The site is marked by a glutamate on one of the target's helices, an acid set among small alanine and serine neighbors and a natural partner for a basic or hydrogen-bonding side chain. The target is Ribonuclease VapC from Gammaproteobacteria, the toxin half of a toxin-antitoxin pair; the binder is a 63-residue minibinder. No laboratory measurements were used: the structures and the effects on binding are all computational predictions.

Target sequence: MILLDTHAWVRWLHPEISGKLPERLRSWLEAVDEPLAVSVISALEVAQLVKKGTLTLPLSLPDWFDAALTESAIECLALTPGLLHASTLLPDIHKDPADRIIIATAQARNARLVTVDETIQTYPDLRTVWSL

Starting binder sequence: MTKEEVKELLKGKSPATIRRIYAQMILEYSEGKYSEEQAEEAGMTVREYFDYKLLIHAKEALQ

Predicted starting complex, target first:
Amino acid sequence: MILLDTHAWVRWLHPEISGKLPERLRSWLEAVDEPLAVSVISALEVAQLVKKGTLTLPLSLPDWFDAALTESAIECLALTPGLLHASTLLPDIHKDPADRIIIATAQARNARLVTVDETIQTYPDLRTVWSL
Amino acid sequence: MTKEEVKELLKGKSPATIRRIYAQMILEYSEGKYSEEQAEEAGMTVREYFDYKLLIHAKEALQ
């Protein structure tokens, strides 16, 4: 399983807004024959960015979620109380609650986390992808 | 209706194929290749126009 962090997901679909993914990474994401997923917490982060005006989408947010997740065969992973608890037990390397939830999700699913964040890349028991 | 045609066309395709088709379509929309004015000119909502162009794009990609 491949899990995108919120920033990687937004850069993949909206490179004009937040900068491009590296070309090799984008090509790999479009060709990889593995389940591709985001956490539902990334959907919350996108909704917050749209509300603040930081992110402008070409579709309404409900329509964008339909197209970018369900319809495009990208899994949106739910939260559980156990997963949220695990996120609080992570080493205090990275402090953002949403990123900690995404890290804990990747660990629990034995997923490769796509992230540019070098701080996140230092977590134990975490496989990361950025430089291909 | 167009959304149902897209679903039928993509039925049985690999997740990677579906993902690539949708990702490319969303990207083209975000780059401004398709506009609200084009949707209005076609007598469609933005979502209807997206589905219409997606159907055309998916047919070409699956040839």
């Amino acid at each position: 399983m491949i899990l995108l962090d919120t920033h990687a997901w937004v850069r993949w679909l909206h490179p004009e807004i937040s900068g491009k993914l590296p070309e090799r990474l984008r090509s790999w994401l479009e060709a990889v024959d593995e389940p591709l997923a985001v956490s539902v917490i990334s959907a919350l982060e996108v909704a917050q960015l749209v509300k603040k005006g930081t992110l402008t989408l070409p579709l309404s947010l409900p329509d964008w979620f339909d197209a970018a997740l369900t319809e495009s065969a990208i899994e949106c992973l739910a939260l559980t109380p156990g997963l949220l608890h695990a996120s609080t037990l992570l080493p205090d390397i990275h402090k953002d609650p949403a990123d900690r939830i995404i890290i804990a999700t990747a660990q629990a699913r034995n997923a490769r986390l796509v992230t540019v964040d070098e701080t996140i890349q230092t977590y134990p028991d975490l496989r990361t992808v950025w430089s291909l | 209706m167009t959304k149902e045609e897209v679903k039928e066309l993509l039925k049985g395709k690999s997740p990677a194929t579906i993902r690539r088709i949708y990702a490319q379509m969303i990207l083209e929309y975000s780059e401004g290749k398709y506009s609200e004015e084009q949707a209005e000119e076609a007598g469609m909502t933005v979502r209807e126009y997206f589905d219409y162009k997606l159907l055309i794009h998916a047919k070409e990609a699956l040839q």

That glutamate is target Glu71. In the starting model, binder Lys3 and Arg47 form salt bridges with it and binder Tyr22 hydrogen-bonds to it, while binder Asp51 brings a like charge close. Helix 2 of the binder supplies most of the other contacts, and helix 4 adds Arg47 and Phe50. Each design below altered the baseline, meaning the best design so far, and replaced it only if predicted to bind better.

The first design carried F50L. Phe50, on binder helix 4, lay against target Leu59 and Ala67. In the F50L variant, the binder's predicted hold on the target was far weaker. The model gave no reliable placement, so Leu50's contacts are unknown. A likely reason is that leucine lacks the flat aromatic ring that covered this nonpolar patch.

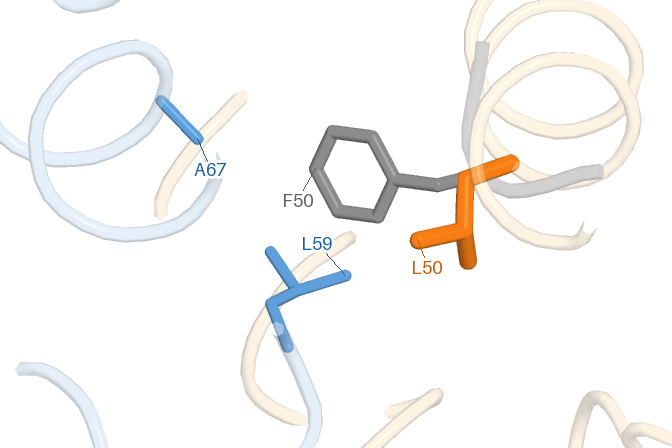
Close-up of F50L near target Leu59 and Ala67, with the old side chain gray, the new one orange and the target's residues blue. Here and below, any dashes link polar atoms that lie close in one sampled model; the text follows the consensus of the predictions, so the two can differ.

The next design combined P15G, Y22R, L27P and S30A, all on binder helix 2. Pro15 sat at the edge of target Ser72 and Ala73; Tyr22 met Ala67, Glu71 and Ser72; Leu27 touched target Pro15; and Ser30 reached His14 and the backbone of Leu13. Against the target, this combination made for a far worse binder by prediction. No trustworthy pose emerged. Proline tends to disrupt helices, so L27P may have contributed, but the four effects cannot be separated.

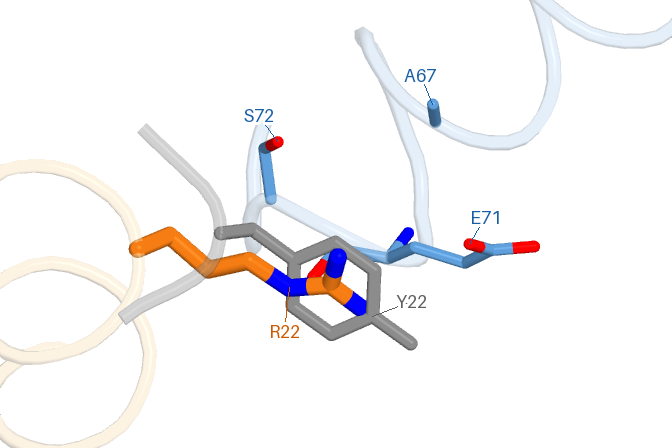
Close-up of Y22R, with target Ala67, Glu71 and Ser72.

Y22E then tested the tyrosine position alone. Tyr22 packed against target Ala67, Glu71 and Ser72, and hydrogen-bonded to Glu71. The Y22E variant was scored against the baseline, and its predicted binding was judged far worse. The binder could not be placed with confidence. The new acid would probably be repelled by Glu71 if it occupied the tyrosine's place.

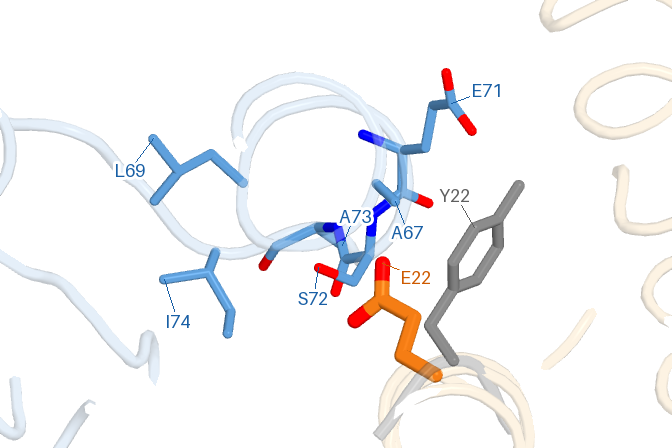
Close-up of Y22E laid onto the earlier design's pose, near target Ala67, Glu71 and Ser72.

Another design joined A16R, Y22W, I26L and E31R. Ala16 only grazed target Glu30 and Val32, Tyr22 had the contacts already described, Ile26 packed against Leu13, Ala67 and Ala68, and Glu31 had no steady target contact. Together these mutations appeared strongly detrimental to predicted binding. The new contacts could not be read from the uncertain model. Added bulk at positions 16 and 22 may have fitted poorly, though the combination leaves this unproven.

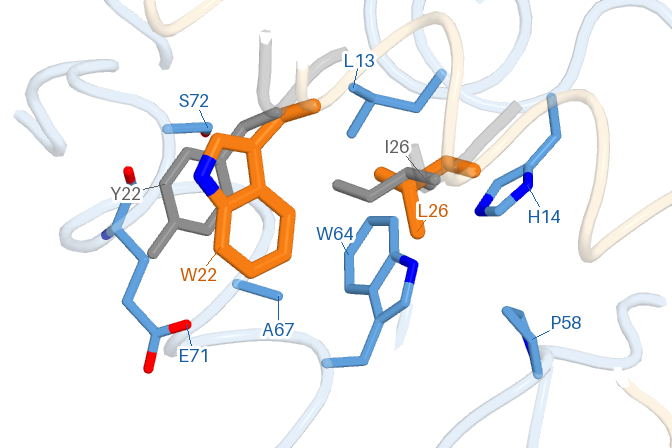
Close-up of Y22W and I26L, with target Leu13, Ala67, Glu71 and Ser72 among the residues drawn.

R19L, R20I, Y22V and F50I came next. Arg19 packed against target Trp12, Leu36 and Ile74, and its side chain hydrogen-bonded to the backbone of Leu29 and Val32. Arg20 lay against Glu30, while Tyr22 and Phe50 held their usual places. In this variant, the binder's hold on the target was predicted to be far weaker. Its pose was too uncertain to interpret. Two aromatic rings had given way to smaller aliphatic chains, which probably cost contact surface.

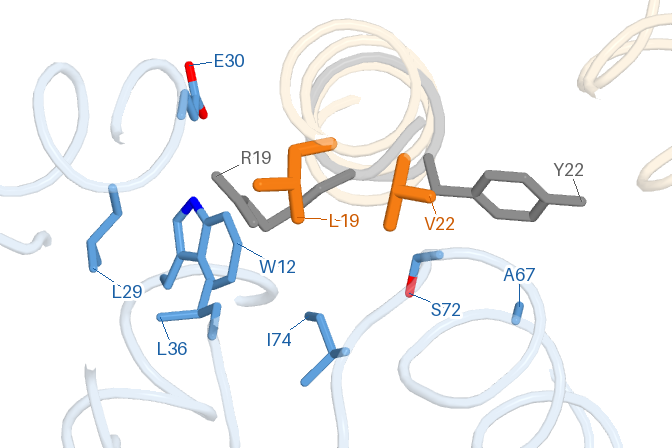
Close-up of R19L and Y22V laid onto the earlier design's pose, near target Trp12, Leu36, Ala67 and Ser72.

The next design paired Y22F with E31Q. Tyr22 contributed both its ring and its hydrogen bond to target Glu71; Glu31 still had no steady contact. Against the target, the pair made for a worse binder by prediction. Phe22 kept the packing on Ala67, Glu71 and Ser72 but, lacking a hydroxyl, could not keep the hydrogen bond. Gln31 touched target Glu16, and Ser30 lost its bond to the backbone of Leu13. These lost hydrogen bonds may matter, but the pair does not show which mutation was responsible.

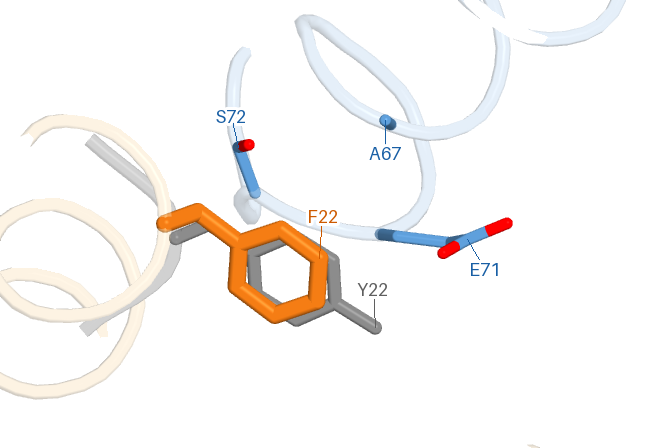
Close-up of Y22F beside target Ala67, Glu71 and Ser72.

M25H and E28D changed two helix 2 residues that had no steady contact with the target. The double variant was scored against the baseline, and its predicted binding was judged better, so both mutations were carried forward. Neither His25 nor Asp28 gained a steady target contact. The interface therefore does not explain the improvement, nor does it show which mutation helped.

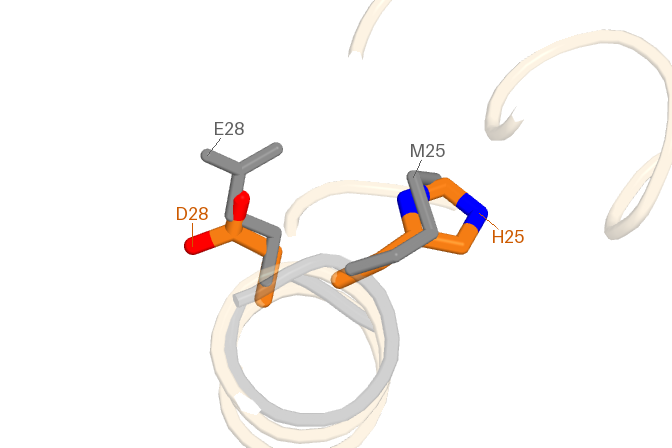
Close-up of M25H and E28D, with no target residue near enough to be drawn.

On this new baseline, Y22R was tried with V46I. Tyr22 kept its packing and its hydrogen bond to target Glu71, while Val46, on helix 4, only skimmed Pro58 and Leu59. The pair appeared strongly detrimental to predicted binding. Again the pose was not dependable. Arginine's charge could suit Glu71, but it does not replace the tyrosine's aromatic surface, a plausible cost here.

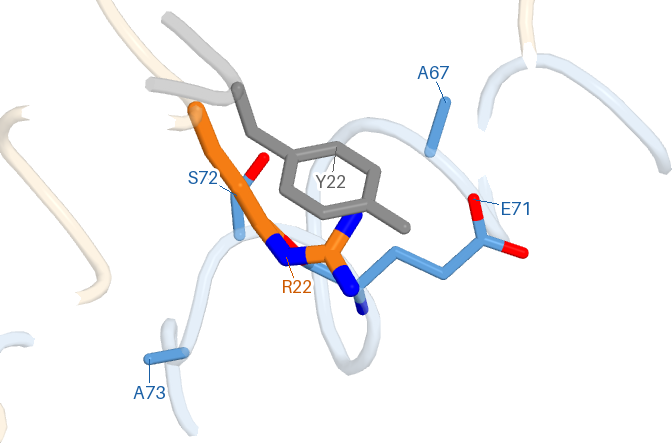
Close-up of Y22R, with target Ala67, Glu71, Ser72 and Ala73.

R19D and S30N followed. Arg19 now touched target Ala73 as well as Trp12, Leu36 and Ile74, and still bonded to the backbone of Leu29 and Val32. Ser30 packed on His14 and bonded to the backbone of Leu13. In the R19D and S30N variant, the binder's predicted hold on the target was far weaker. No contacts could be assigned with confidence. Aspartate is much shorter than arginine and probably could not cover the same surface.

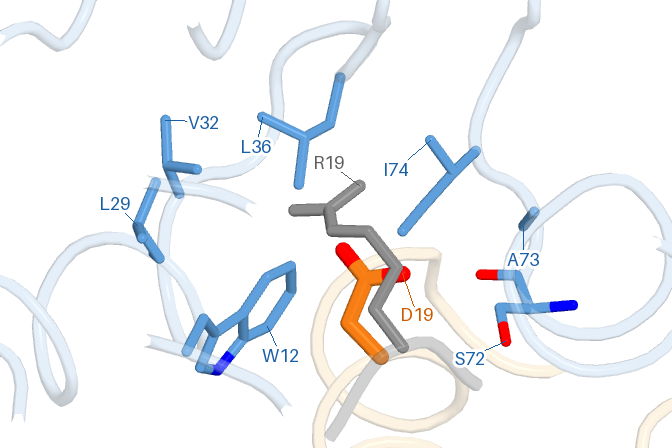
Close-up of R19D laid onto the earlier design's pose, near target Trp12, Leu29, Val32 and Leu36.

A further design combined R19K and F50M, altering the same Arg19 contacts and the Phe50 packing on target Leu59 and Ala67. Against the target, the two mutations made for a far worse binder by prediction. The model left the binder's position unsettled. Lysine preserves the positive charge at position 19, but methionine removes the aromatic ring at position 50, a likely part of the loss.

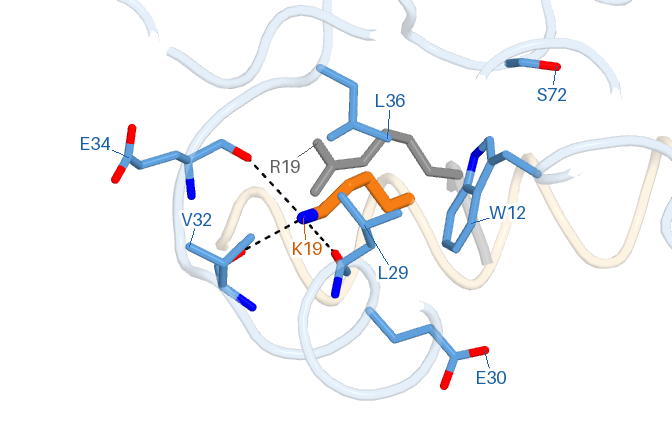
Close-up of R19K, with target Trp12, Leu29, Val32 and Leu36 among the residues drawn.

Y22F was then tested alone. Once more it removed the tyrosine's hydroxyl, which bonded to target Glu71, while leaving the ring. The Y22F variant was scored against the baseline, and its predicted binding was judged about equivalent; the baseline stayed. Phe22 still packed on Glu71 and Ser72, though no longer on Ala67. Elsewhere, binder Glu31 formed a salt bridge with target Lys20, and Arg47 formed one with Asp63. Keeping the aromatic ring may largely offset losing the hydroxyl.

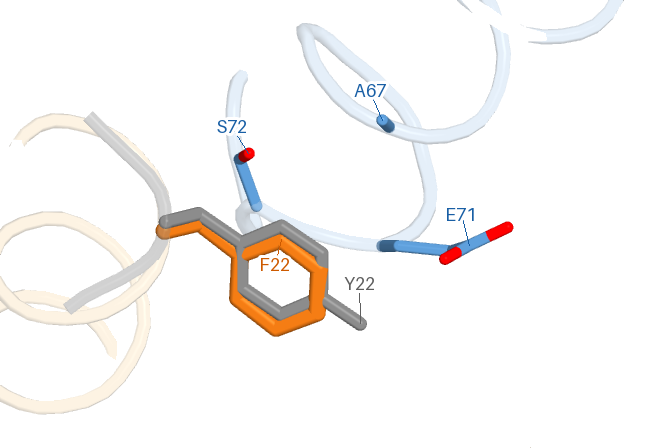
Close-up of Y22F, with target Ala67, Glu71 and Ser72.

R19W replaced the long basic side chain that packed on target Trp12, Leu36, Ala73 and Ile74 and bonded to the backbone of Leu29 and Val32. R19W appeared roughly inconsequential for predicted binding, and it was not carried forward. Trp19 packed on Trp9, Trp12, Leu13, Leu36, Ser72 and Ile74, with a backbone-to-backbone hydrogen bond to Ser72. Binder Arg47 gained a salt bridge with Asp63, but binder Ala23 lost Trp12. The broad aromatic surface may compensate for arginine's lost hydrogen bonds.

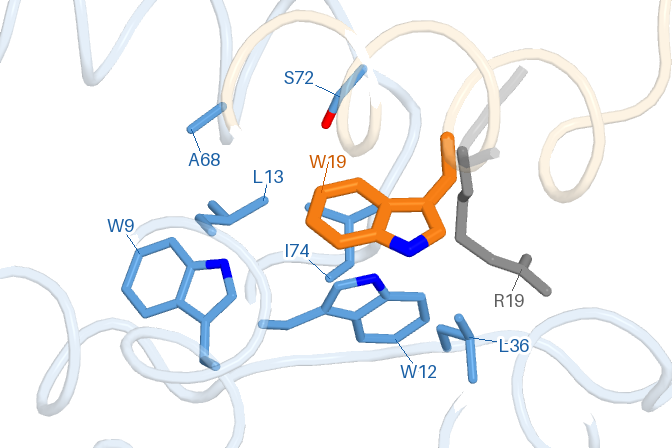
Close-up of R19W among target Trp9, Trp12, Leu13, Leu36 and Ile74.

I18E and F50Y were introduced together. Ile18 packed on target Ser72 and Ala73; Phe50 packed on Leu59 and Ala67. In this variant, the binder's predicted hold on the target was far weaker. The new contacts remained unresolved. Placing a charge where Ile18 had offered a nonpolar surface is a plausible problem, but F50Y was present too.

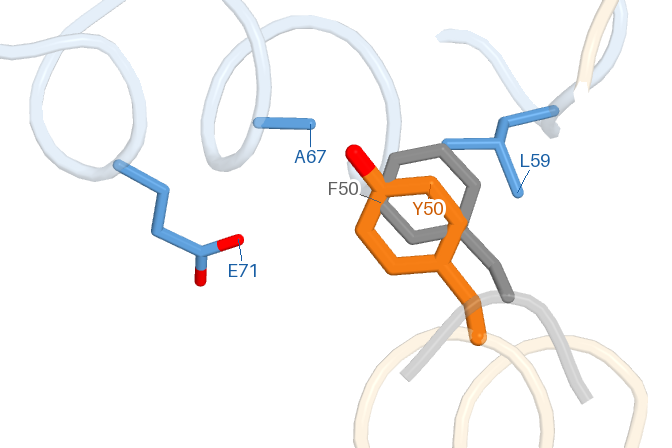
Close-up of F50Y, with target Leu59, Ala67 and Glu71.

F50Y returned with V46M, a change to the residue at the margin of target Pro58 and Leu59. Against the target, the pair made for a far worse binder by prediction. This time the contacts were readable: Tyr50 still packed on Leu59 and Ala67, Met46 stayed marginal, and Arg47 gained a salt bridge with Asp63. Tyr22, however, lost Ala67 and its hydrogen bond to Glu71. That disturbance may contribute, but the contacts do not fully explain so large a drop.

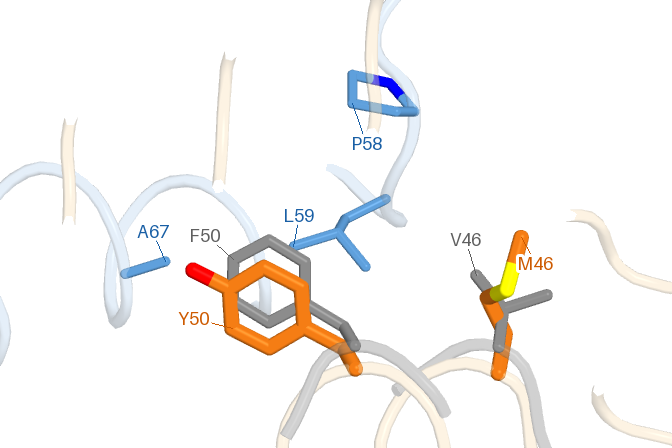
Close-up of F50Y and V46M near target Pro58, Leu59 and Ala67.

R47E reversed a charge on helix 4. Arg47 packed on target Asp63, bonded to its backbone and formed a salt bridge with Glu71. The R47E variant was scored against the baseline, and its predicted binding was judged worse. Glu47 still packed on Asp63, but now as a like charge, and Tyr22 lost its hydrogen bond to Glu71. Binder Glu31 gained a salt bridge with Lys20. Repulsion between acids is the likely reason for the decline.

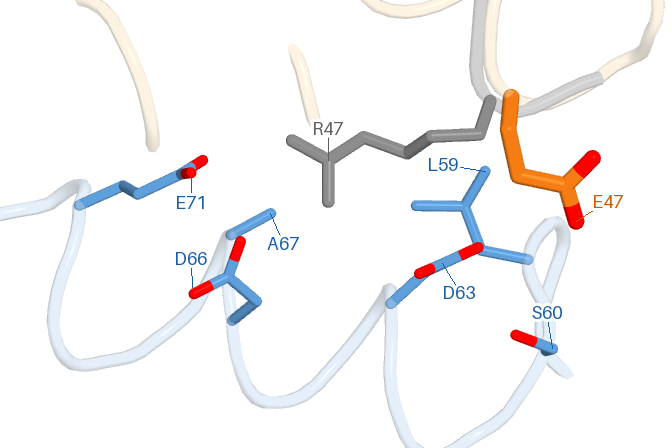
Close-up of R47E, with target Asp63, Asp66, Ala67 and Glu71 among the residues drawn.

T17E changed a helix 2 residue with no steady target contact. T17E appeared beneficial to predicted binding and joined the baseline. Glu17 made no steady contact either, so the interface offers no direct explanation.

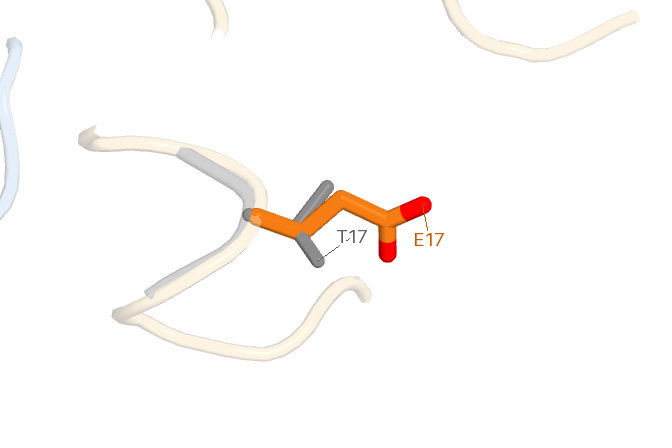
Close-up of T17E, with no target residue near enough to be drawn.

The next design carried K3A, R20P, L27E and Y29F. Lys3 formed a salt bridge with target Glu71, Arg20 packed on Glu30, Leu27 on Pro15, and Tyr29 on Pro58. In this variant, the binder's predicted hold on the target was weaker. Ala3 lost its contact, while Pro20 and Phe29 kept theirs. Glu27 still met Pro15 but came close to the like charge of Glu16. Around them, Ser30 exchanged its bond to Leu13's backbone for one to Glu16, and Arg19 lost its bond to Leu29's backbone. Less favorable charge pairing is a reasonable explanation, shared among several changes.

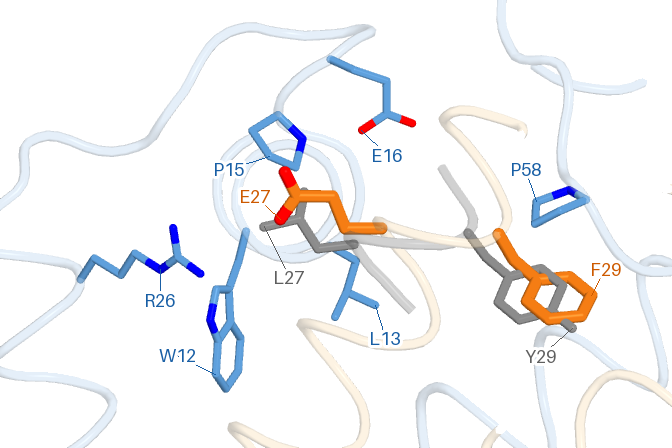
Close-up of L27E and Y29F near target Pro15, Glu16 and Pro58.

P15S, L27R, E31Q and E40K were then combined. Binder Pro15 only brushed target Ser72 and Ala73, Leu27 packed on target Pro15, Glu31 formed a salt bridge with Lys20, and Glu40 had no steady contact. Against the target, the combination made for a better binder by prediction, and all four mutations were carried forward. Arg27 packed on Trp12, Leu13 and Pro15, bonded to Trp12's backbone and formed a salt bridge with Glu30, despite lying near Arg26. Gln31 exchanged Lys20 for packing on Glu16; Ser15 stayed marginal and Lys40 made no steady contact. Arg27's added charge pairing probably helped, but no variant isolates it.

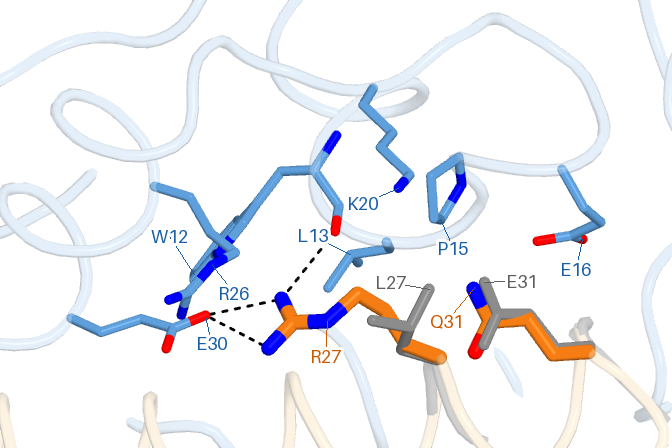
Close-up of L27R and E31Q, with target Trp12, Pro15, Glu16, Lys20 and Glu30 among the residues drawn.

Against this baseline came A16Q, Y22H, A23D and R47I. Ala16 packed on target Ala31, Ala23 on Trp12, and Tyr22 and Arg47 both engaged Glu71, with Arg47 also holding Asp63. The variant was scored against the baseline, and its predicted binding was judged far worse. Its pose was too unreliable to show new contacts. Isoleucine cannot supply the positive charge that Arg47 offered these acids, a likely contributor among four changes.

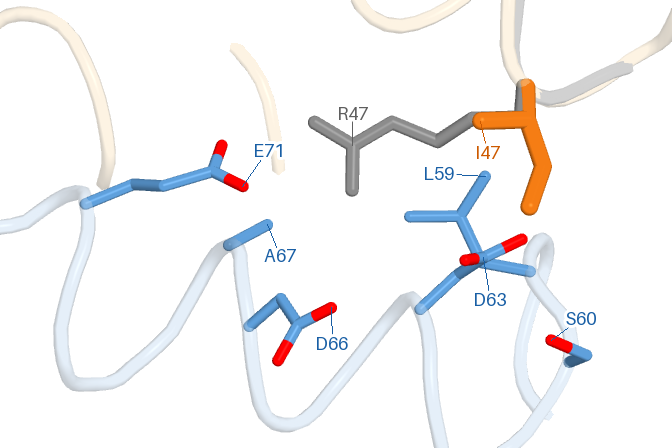
Close-up of R47I laid onto the earlier design's pose, near target Asp63, Asp66, Ala67 and Glu71.

The best design overall was therefore the baseline carrying P15S, T17E, M25H, L27R, E28D, E31Q and E40K. It was predicted to bind far better than the starting design, with a confidently modelled interface.

Final binder sequence: MTKEEVKELLKGKSSAEIRRIYAQHIRDYSQGKYSEEQAKEAGMTVREYFDYKLLIHAKEALQ

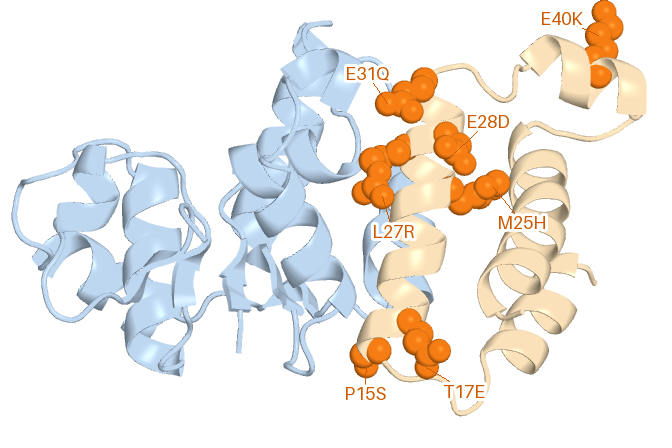
The whole final complex, with the target pale blue, the binder pale orange and the side chains that differ from the start shown as orange spheres.

The predictions favor a binder that offers this target aromatic surface and well-placed positive charge. At position 50, keep phenylalanine against target Leu59 and Ala67: leucine alone was predicted far worse, and isoleucine, methionine and tyrosine appeared only in combinations that also fared far worse. At position 22, keep an aromatic ring beside Glu71. Tyrosine can also hydrogen-bond there, yet phenylalanine alone was about equivalent. Glutamate alone was far worse; arginine, valine, tryptophan and histidine are discouraged less certainly, since each came with other mutations.

Position 19 needs a large side chain that can cover the surface around Trp12 and Leu36. Arginine and tryptophan were predicted about equal, while leucine, aspartate and lysine failed only in company. At position 47, arginine suits Asp63 and Glu71, and an acid should be avoided. Lys3 also pairs with Glu71, although its removal was never tested alone. Arginine at position 27 is a promising partner for Glu30, but its benefit remains tied to three other mutations. Finally, contacts are not the whole story: M25H with E28D, and T17E alone, were predicted to help without touching the target steadily, so positions away from the interface also deserve testing.